A binder for this site must fit a surface where exposed aromatic rings lie among acidic, basic and neutral polar side chains. Covering the rings can be favorable, but polar groups buried along with them need partners to replace the water they lose. The target is a biglycan-like protein, or possibly one domain of it, from the oyster Saccostrea cucullata, and the binder is an antibody Fv. All structures and binding outcomes here come from computation, and none from measurement.

Target sequence: MNWTLWALAFCAFLFDSMIEACTPCTCRRSVECSGQYADCRQESLTEVPSTLPIDTCFLNLYSNEFTTIENTTFSGLSNLEDLFLDGNRITTIEDNAFSGVTKLKTL

Starting antibody: VH: QVQLVQSGAEVKKPGESLKISCKGSGYTFTSDLIGWVRQKPGKGLEWVGIIDPKNGFIRYSPSFQGLVTFSADKSSSTAYLQWSSLQASDTAIYYCARNTYRKGEDKMDVWGQGTTVTVSS VL: QSVLTQPPSASGTPGQRVTISCSGGSSNIVENPVNWYQQLPATAPKLLIYNDNKRASGVSDRFSGSKSGTSASLAISGLQSVDEADYFCAAEDLYKRITLFGGGTKLTVL

Residues are numbered sequentially along each chain, without an antibody numbering scheme. At the start, the heavy-chain loops gather around target Arg41, Gln42 and Tyr62. The light-chain loops meet the target stretch from Arg28 to Glu32, along with target Tyr37, Phe58 and Phe84. Each variant is built on and compared with the template, meaning the best design so far.

Swapping light-chain Tyr95 to Arg, in CDR-L3, is predicted to improve binding. The tyrosine lies against target Glu32 and Phe58. Arginine keeps that packing while adding a hydrogen bond to target Ser30 and a salt bridge to target Asp82. Its long stem can probably stand in for the ring, while its positive tip suits the acidic surroundings. This variant becomes the template.

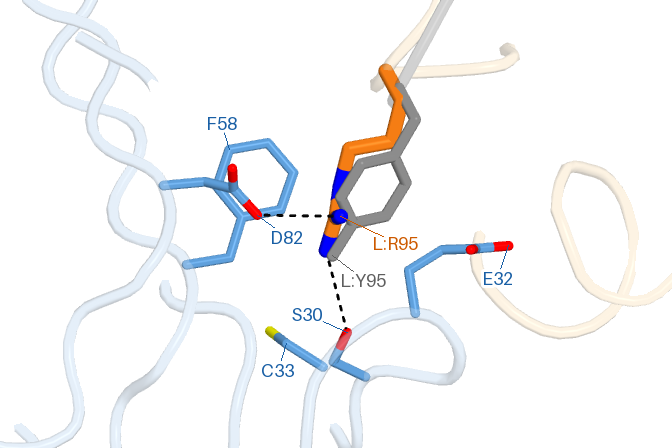
Light-chain Tyr95 to Arg near target Ser30, Glu32, Phe58 and Asp82, with the old side chain gray, the new one orange and target residues blue. Here and below, any dashes link polar atoms that lie close in one sampled model; the text goes by what most predictions agree on, which may be fewer bonds.

Light-chain Glu92 to Lys and Leu94 to Gln, both in CDR-L3, are predicted to impair binding severely. Glu92 forms a salt bridge with target Arg41, whereas the like-charged lysine finds no lasting partner. Leu94 rests on target Tyr37 and Phe58, but the more polar glutamine reaches only Phe58. Either loss could account for the result, and both swaps are discarded.

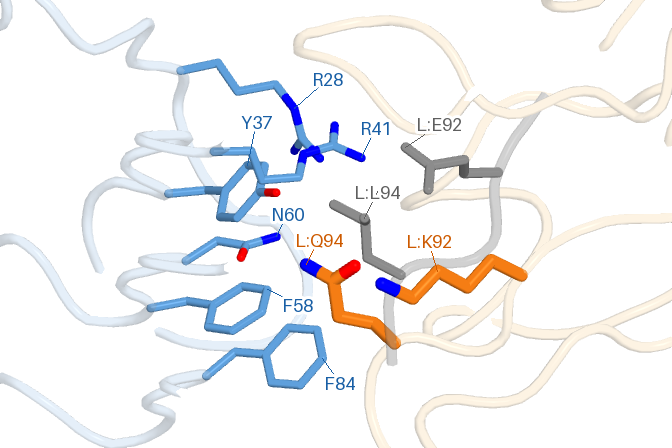
Light-chain Glu92 to Lys and Leu94 to Gln, with target Tyr37, Arg41 and Phe58.

For heavy-chain Phe57 to Pro in CDR-H2 together with Arg102 to Gly in CDR-H3, the predicted effect is strongly negative. Phe57 covers target Tyr62 and Asp86, while proline meets only target Gly87. Arg102 leans on target Gln42, while glycine merely grazes target Arg41 and Glu43. Both swaps remove contact surface and change the freedom of a loop backbone, so their shares cannot be separated. The template stands.

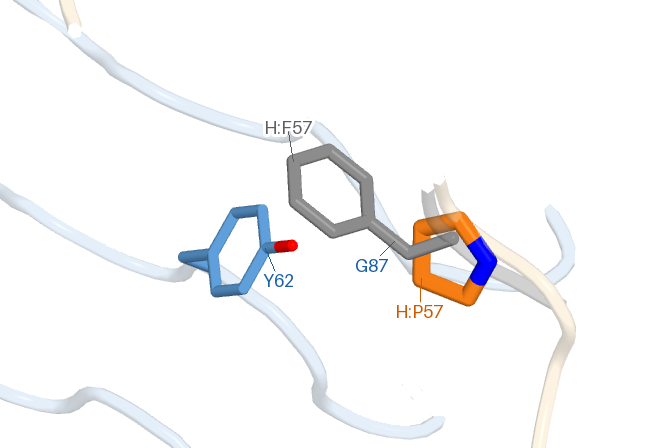
Heavy-chain Phe57 to Pro beside target Tyr62 and Gly87, with the old binder overlaid on the new pose.

Combining heavy-chain Leu33 to Ile in CDR-H1 with light-chain Val30 to Ala in CDR-L1 leaves predicted binding about the same. Isoleucine retains leucine's contact with target Tyr62 and also touches target Gln42. The shorter alanine gives up valine's contact with target Val31. The changes may each be minor or may offset one another, and neither is kept.

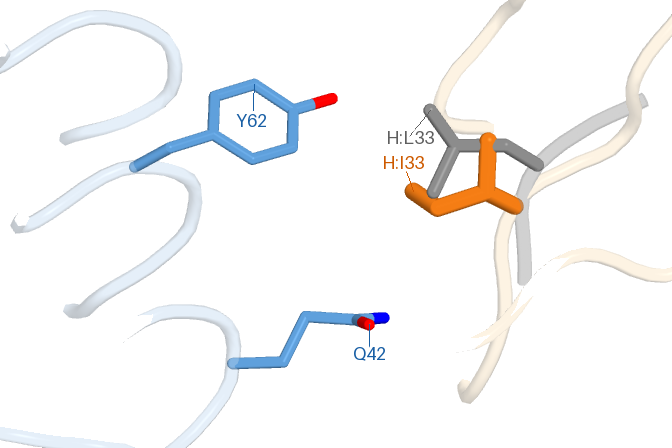
Heavy-chain Leu33 to Ile, with target Gln42 and Tyr62.

A variant with heavy-chain Asp52 to Gly in CDR-H2 and light-chain Ser26 to Leu in CDR-L1 is predicted to impair binding. Glycine cannot make the side-chain hydrogen bond that joins Asp52 to target Tyr62. Leucine, although larger than serine, only brushes target Val31, and light-chain Glu31 loses its hydrogen bond to target Ser30. The missing polar contacts are plausible causes, though neither swap is tested alone. Both are dropped.

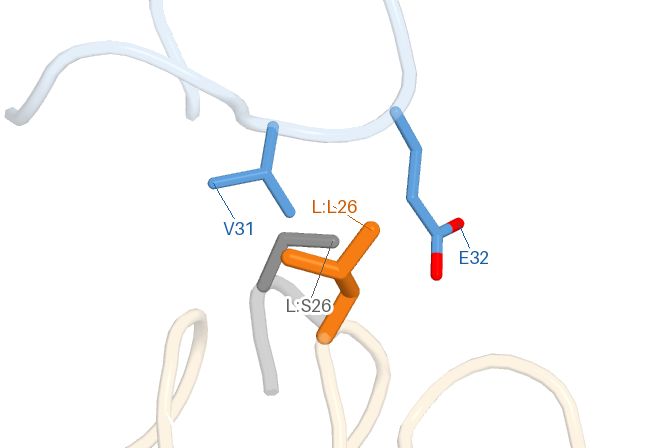
Light-chain Ser26 to Leu, with target Val31 and Glu32.

On its own, heavy-chain Tyr101 to Val in CDR-H3 has a large negative predicted effect. The tyrosine spans target Arg41, Gln42 and Tyr62. Valine still contacts the first two and keeps the backbone hydrogen bond to Gln42, but it falls short of Tyr62. This suggests that the position needs the reach and broad face of a ring, and the tyrosine stays.

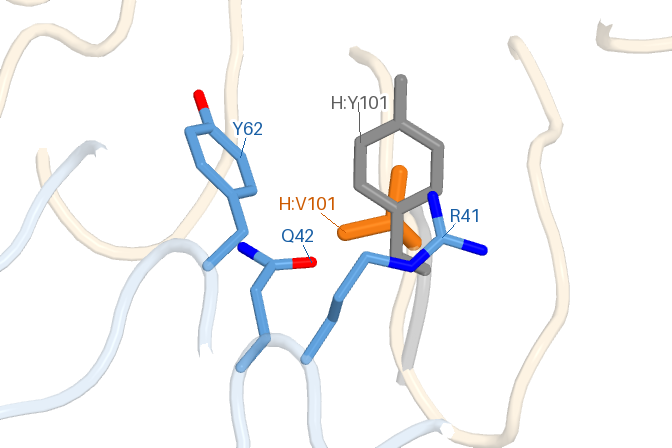
Heavy-chain Tyr101 to Val, with target Arg41, Gln42 and Tyr62.

Heavy-chain Phe57 to Tyr, Tyr101 to Phe and Arg102 to Ser are together predicted to impair binding. Tyr57 preserves the old packing, extends it to target Gly87 and hydrogen bonds to target Asp86, while Ser102 still touches target Gln42. Phe101 retains target Arg41 and Tyr62 but no longer packs against Gln42, although the backbone hydrogen bond survives. The hydroxyl at position 101 may matter, but this combination cannot establish that. The template is unchanged.

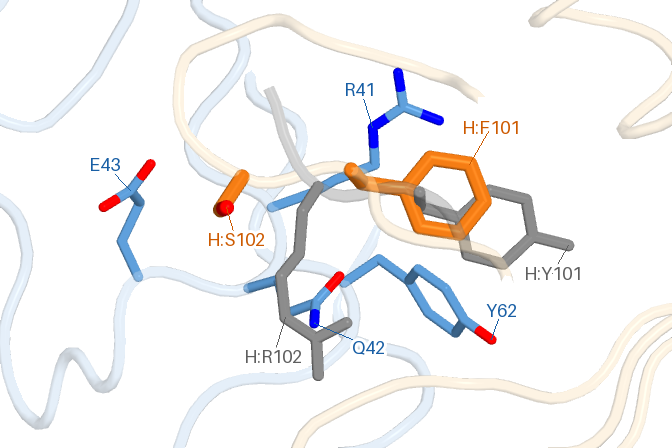
Heavy-chain Tyr101 to Phe and Arg102 to Ser, with target Arg41, Gln42 and Tyr62.

Predicted binding holds roughly steady when heavy-chain Lys54 is swapped to Arg in CDR-H2. Both residues form a salt bridge with target Glu65. Arginine adds hydrogen bonds to target Ser63 and the backbone of target Asn64 and Gly87, but it also approaches the positive target Arg89. Repulsion and the cost of shedding water may cancel the gains, and lysine is retained.

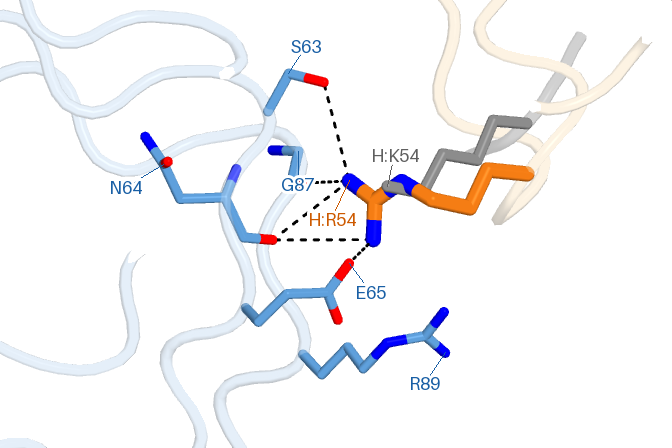
Heavy-chain Lys54 to Arg, with target Ser63, Asn64, Glu65, Gly87 and Arg89.

With heavy-chain Lys103 to Arg in CDR-H3, light-chain Glu31 to Asp in CDR-L1 and light-chain Leu94 to Pro, the predicted effect is positive. The shorter Asp31 keeps the hydrogen bonds to target Arg28 and Ser30 and adds bonds to the backbone of target Val31 and Glu32. Pro94 covers target Tyr37 and Phe58 as leucine does, and may stiffen its loop. Arg103 loses lysine's backbone hydrogen bond to target Glu43 and only skims target Gln42.

The antibody also shifts on the target. Heavy-chain Phe57 reaches target Phe84, and heavy-chain Tyr101 hydrogen bonds to target Asn60 while its backbone bond moves from target Gln42 to Arg41. Heavy-chain Lys54 and Leu33 lose their respective contacts with target Glu65 and Tyr62. The gain belongs to the three swaps as a set, and all enter the template.

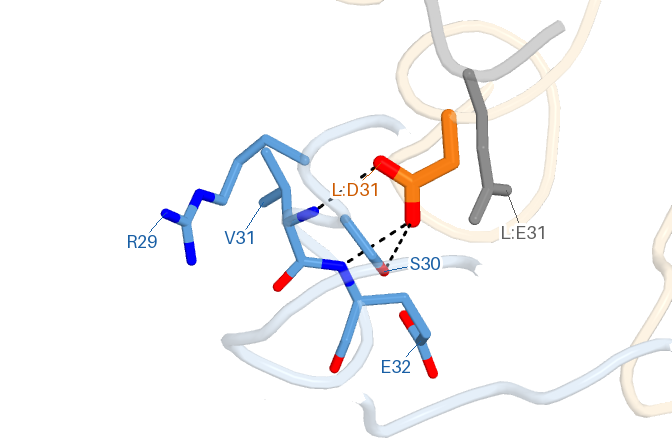
Light-chain Glu31 to Asp, with target Arg29, Ser30, Val31 and Glu32.

Pairing heavy-chain Asp32 to Tyr in CDR-H1 with light-chain Lys54 to Glu in CDR-L2 is predicted to impair binding. Neither position holds a steady contact with the target before or after, so direct contacts do not explain the result. An indirect effect is possible, since heavy-chain Tyr101 loses its bond to target Asn60 and returns its backbone bond from target Arg41 to Gln42. The pair is set aside.

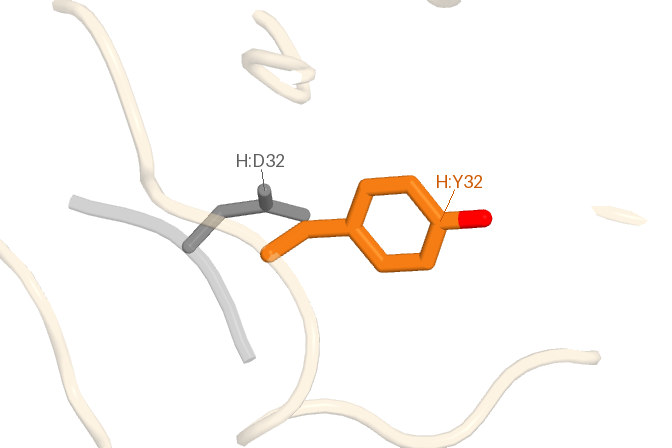
Heavy-chain Asp32 to Tyr, with no target residue close enough to be drawn.

The swap of heavy-chain Thr100 to Val, in CDR-H3, is predicted to impair binding sharply. Threonine has no stable target contact, and the similarly shaped valine scarcely reaches target Gln42. Yet the antibody moves, and heavy-chain Asp52, Phe57 and Tyr101 lose interactions with target Tyr62, Phe84 and Arg41, respectively. The threonine hydroxyl may help hold the loop in shape, and the template keeps it.

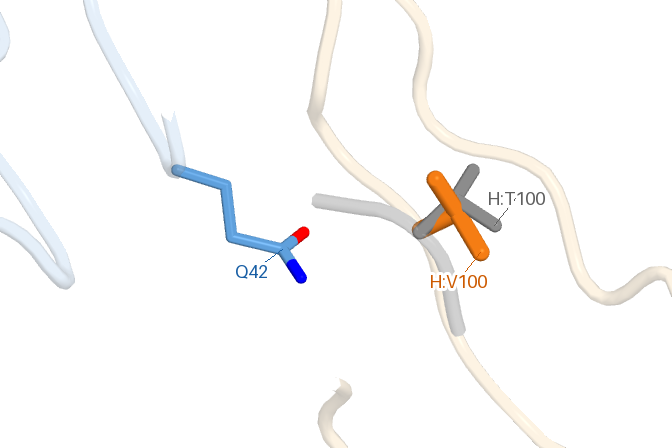
Heavy-chain Thr100 to Val near target Gln42, with the old binder overlaid on the new pose.

Light-chain Arg97 to Leu, in CDR-L3, has a negative predicted effect. In the template, the arginine forms a salt bridge with target Asp82, hydrogen bonds to the backbone of target Leu83 and lies on target Phe84. Leucine packs against target Phe84 and Tyr62 but can make neither polar interaction, and the pose shifts. Hydrophobic contact appears to be a poor substitute here, so arginine remains.

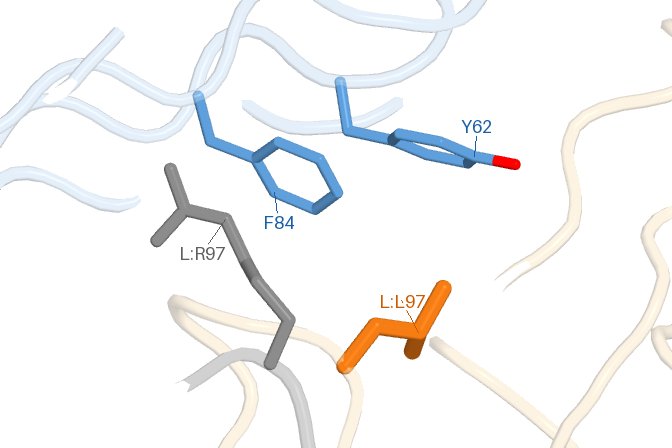
Light-chain Arg97 to Leu beside target Tyr62 and Phe84, with the old binder overlaid on the new pose.

Heavy-chain Ser31 to Asp in CDR-H1, combined with light-chain Ser26 to Val, is predicted to improve binding. Heavy-chain position 31 has no steady target contact in either form. Val26 trades serine's hydrogen bond to target Glu32 for packing against that residue, and stays against target Val31. Elsewhere, the backbone of heavy-chain Glu105 gains a hydrogen bond to target Arg41. A compact nonpolar group may suit position 26, although the credit cannot be divided. Both swaps join the template.

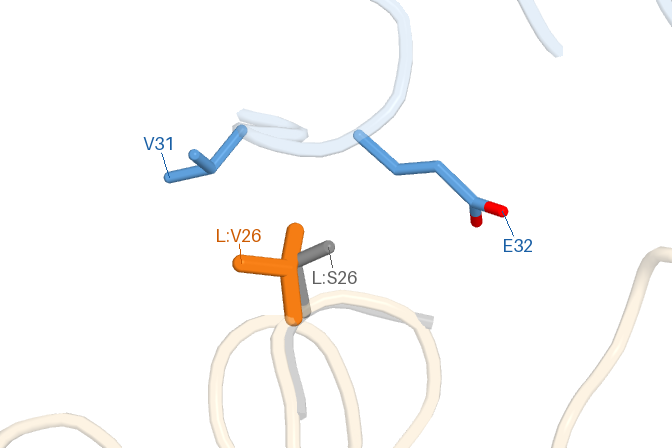
Light-chain Ser26 to Val, with target Val31 and Glu32.

Taken alone, heavy-chain Arg102 to Ser makes little difference to predicted binding. Arginine packs against target Gln42 and Ser63, whereas serine hydrogen bonds to Gln42. Neither length nor positive charge seems essential at this position. With no gain, the template keeps arginine.

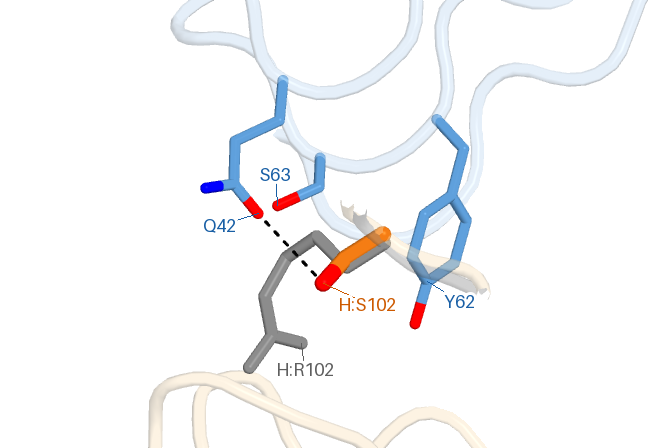
Heavy-chain Arg102 to Ser, with target Gln42, Tyr62 and Ser63.

Light-chain Val30 to Leu is about neutral for predicted binding. Both side chains rest on target Val31, and the extra carbon finds no new partner. As with the earlier alanine, the result suggests a loose size requirement. Valine stays.

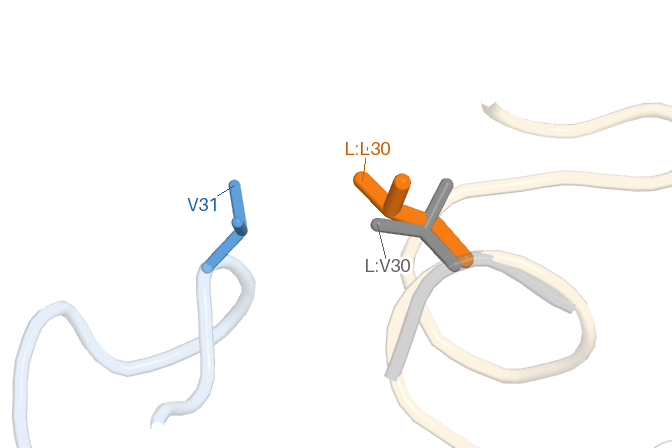
Light-chain Val30 to Leu, with target Val31.

When heavy-chain Arg102 is swapped to Thr, predicted binding barely changes. Threonine keeps the contact with target Gln42 and touches target Tyr62 in place of Ser63. Like serine, it suggests that a small polar residue is enough here, and it is not carried forward.

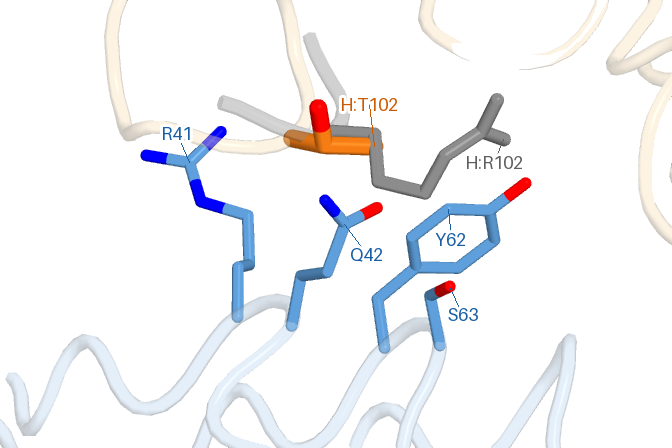
Heavy-chain Arg102 to Thr, with target Gln42, Tyr62 and Ser63.

By itself, heavy-chain Phe57 to Tyr has no clear predicted effect and is not adopted. Either ring covers target Tyr62, Phe84 and Asp86, and the hydroxyl makes no new bond. Since heavy-chain Tyr57 and Ser102 are each tolerated alone, Tyr101 to Phe becomes the likeliest cause of their earlier joint loss, although that variant has a different template.

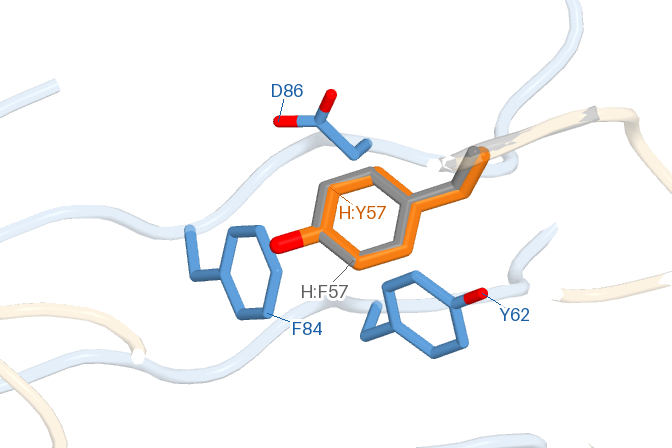
Heavy-chain Phe57 to Tyr, with target Tyr62, Phe84 and Asp86.

The best design overall carries heavy-chain Ser31 to Asp and Lys103 to Arg, with light-chain Ser26 to Val, Glu31 to Asp, Leu94 to Pro and Tyr95 to Arg. It is predicted to bind far better than the starting antibody, and its interface is modelled with confidence.

Final antibody: VH: QVQLVQSGAEVKKPGESLKISCKGSGYTFTDDLIGWVRQKPGKGLEWVGIIDPKNGFIRYSPSFQGLVTFSADKSSSTAYLQWSSLQASDTAIYYCARNTYRRGEDKMDVWGQGTTVTVSS VL: QSVLTQPPSASGTPGQRVTISCSGGVSNIVDNPVNWYQQLPATAPKLLIYNDNKRASGVSDRFSGSKSGTSASLAISGLQSVDEADYFCAAEDPRKRITLFGGGTKLTVL

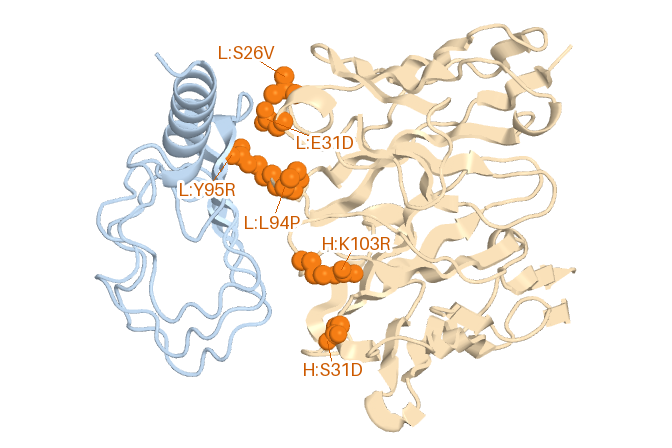
The whole final complex, with the target pale blue, the binder pale orange and side chains that differ from the start shown as orange spheres.

Against this target, the predictions favor aromatic rings over target Tyr62 and Phe84. Heavy-chain Tyr101 supplies one and also hydrogen bonds to target Asn60, while Phe or Tyr at heavy-chain 57 supplies the other. Heavy-chain Asp52 adds a polar partner for target Tyr62. The acidic patch calls for arginines, with light-chain Arg95 pairing with target Glu81 and Asp82, and light-chain Arg97 with Asp82.

On evidence from combined swaps, the predictions also favor a short hydrogen-bond acceptor at light-chain 31 for the target stretch from Ser30 to Glu32, a compact nonpolar residue at light-chain 26 beside target Val31, and nonpolar cover at light-chain 94 for target Tyr37 and Phe58. Heavy-chain 54 and 102 and light-chain 30 allow some variation.

They disfavor trading the ring at heavy-chain 101 for a small side chain, removing the charge at light-chain 97, and replacing heavy-chain Thr100 with valine, even though that threonine makes no steady target contact. Less certainly, they caution against proline at heavy-chain 57, glycine at heavy-chain 52, and lysine at light-chain 92, near target Arg41.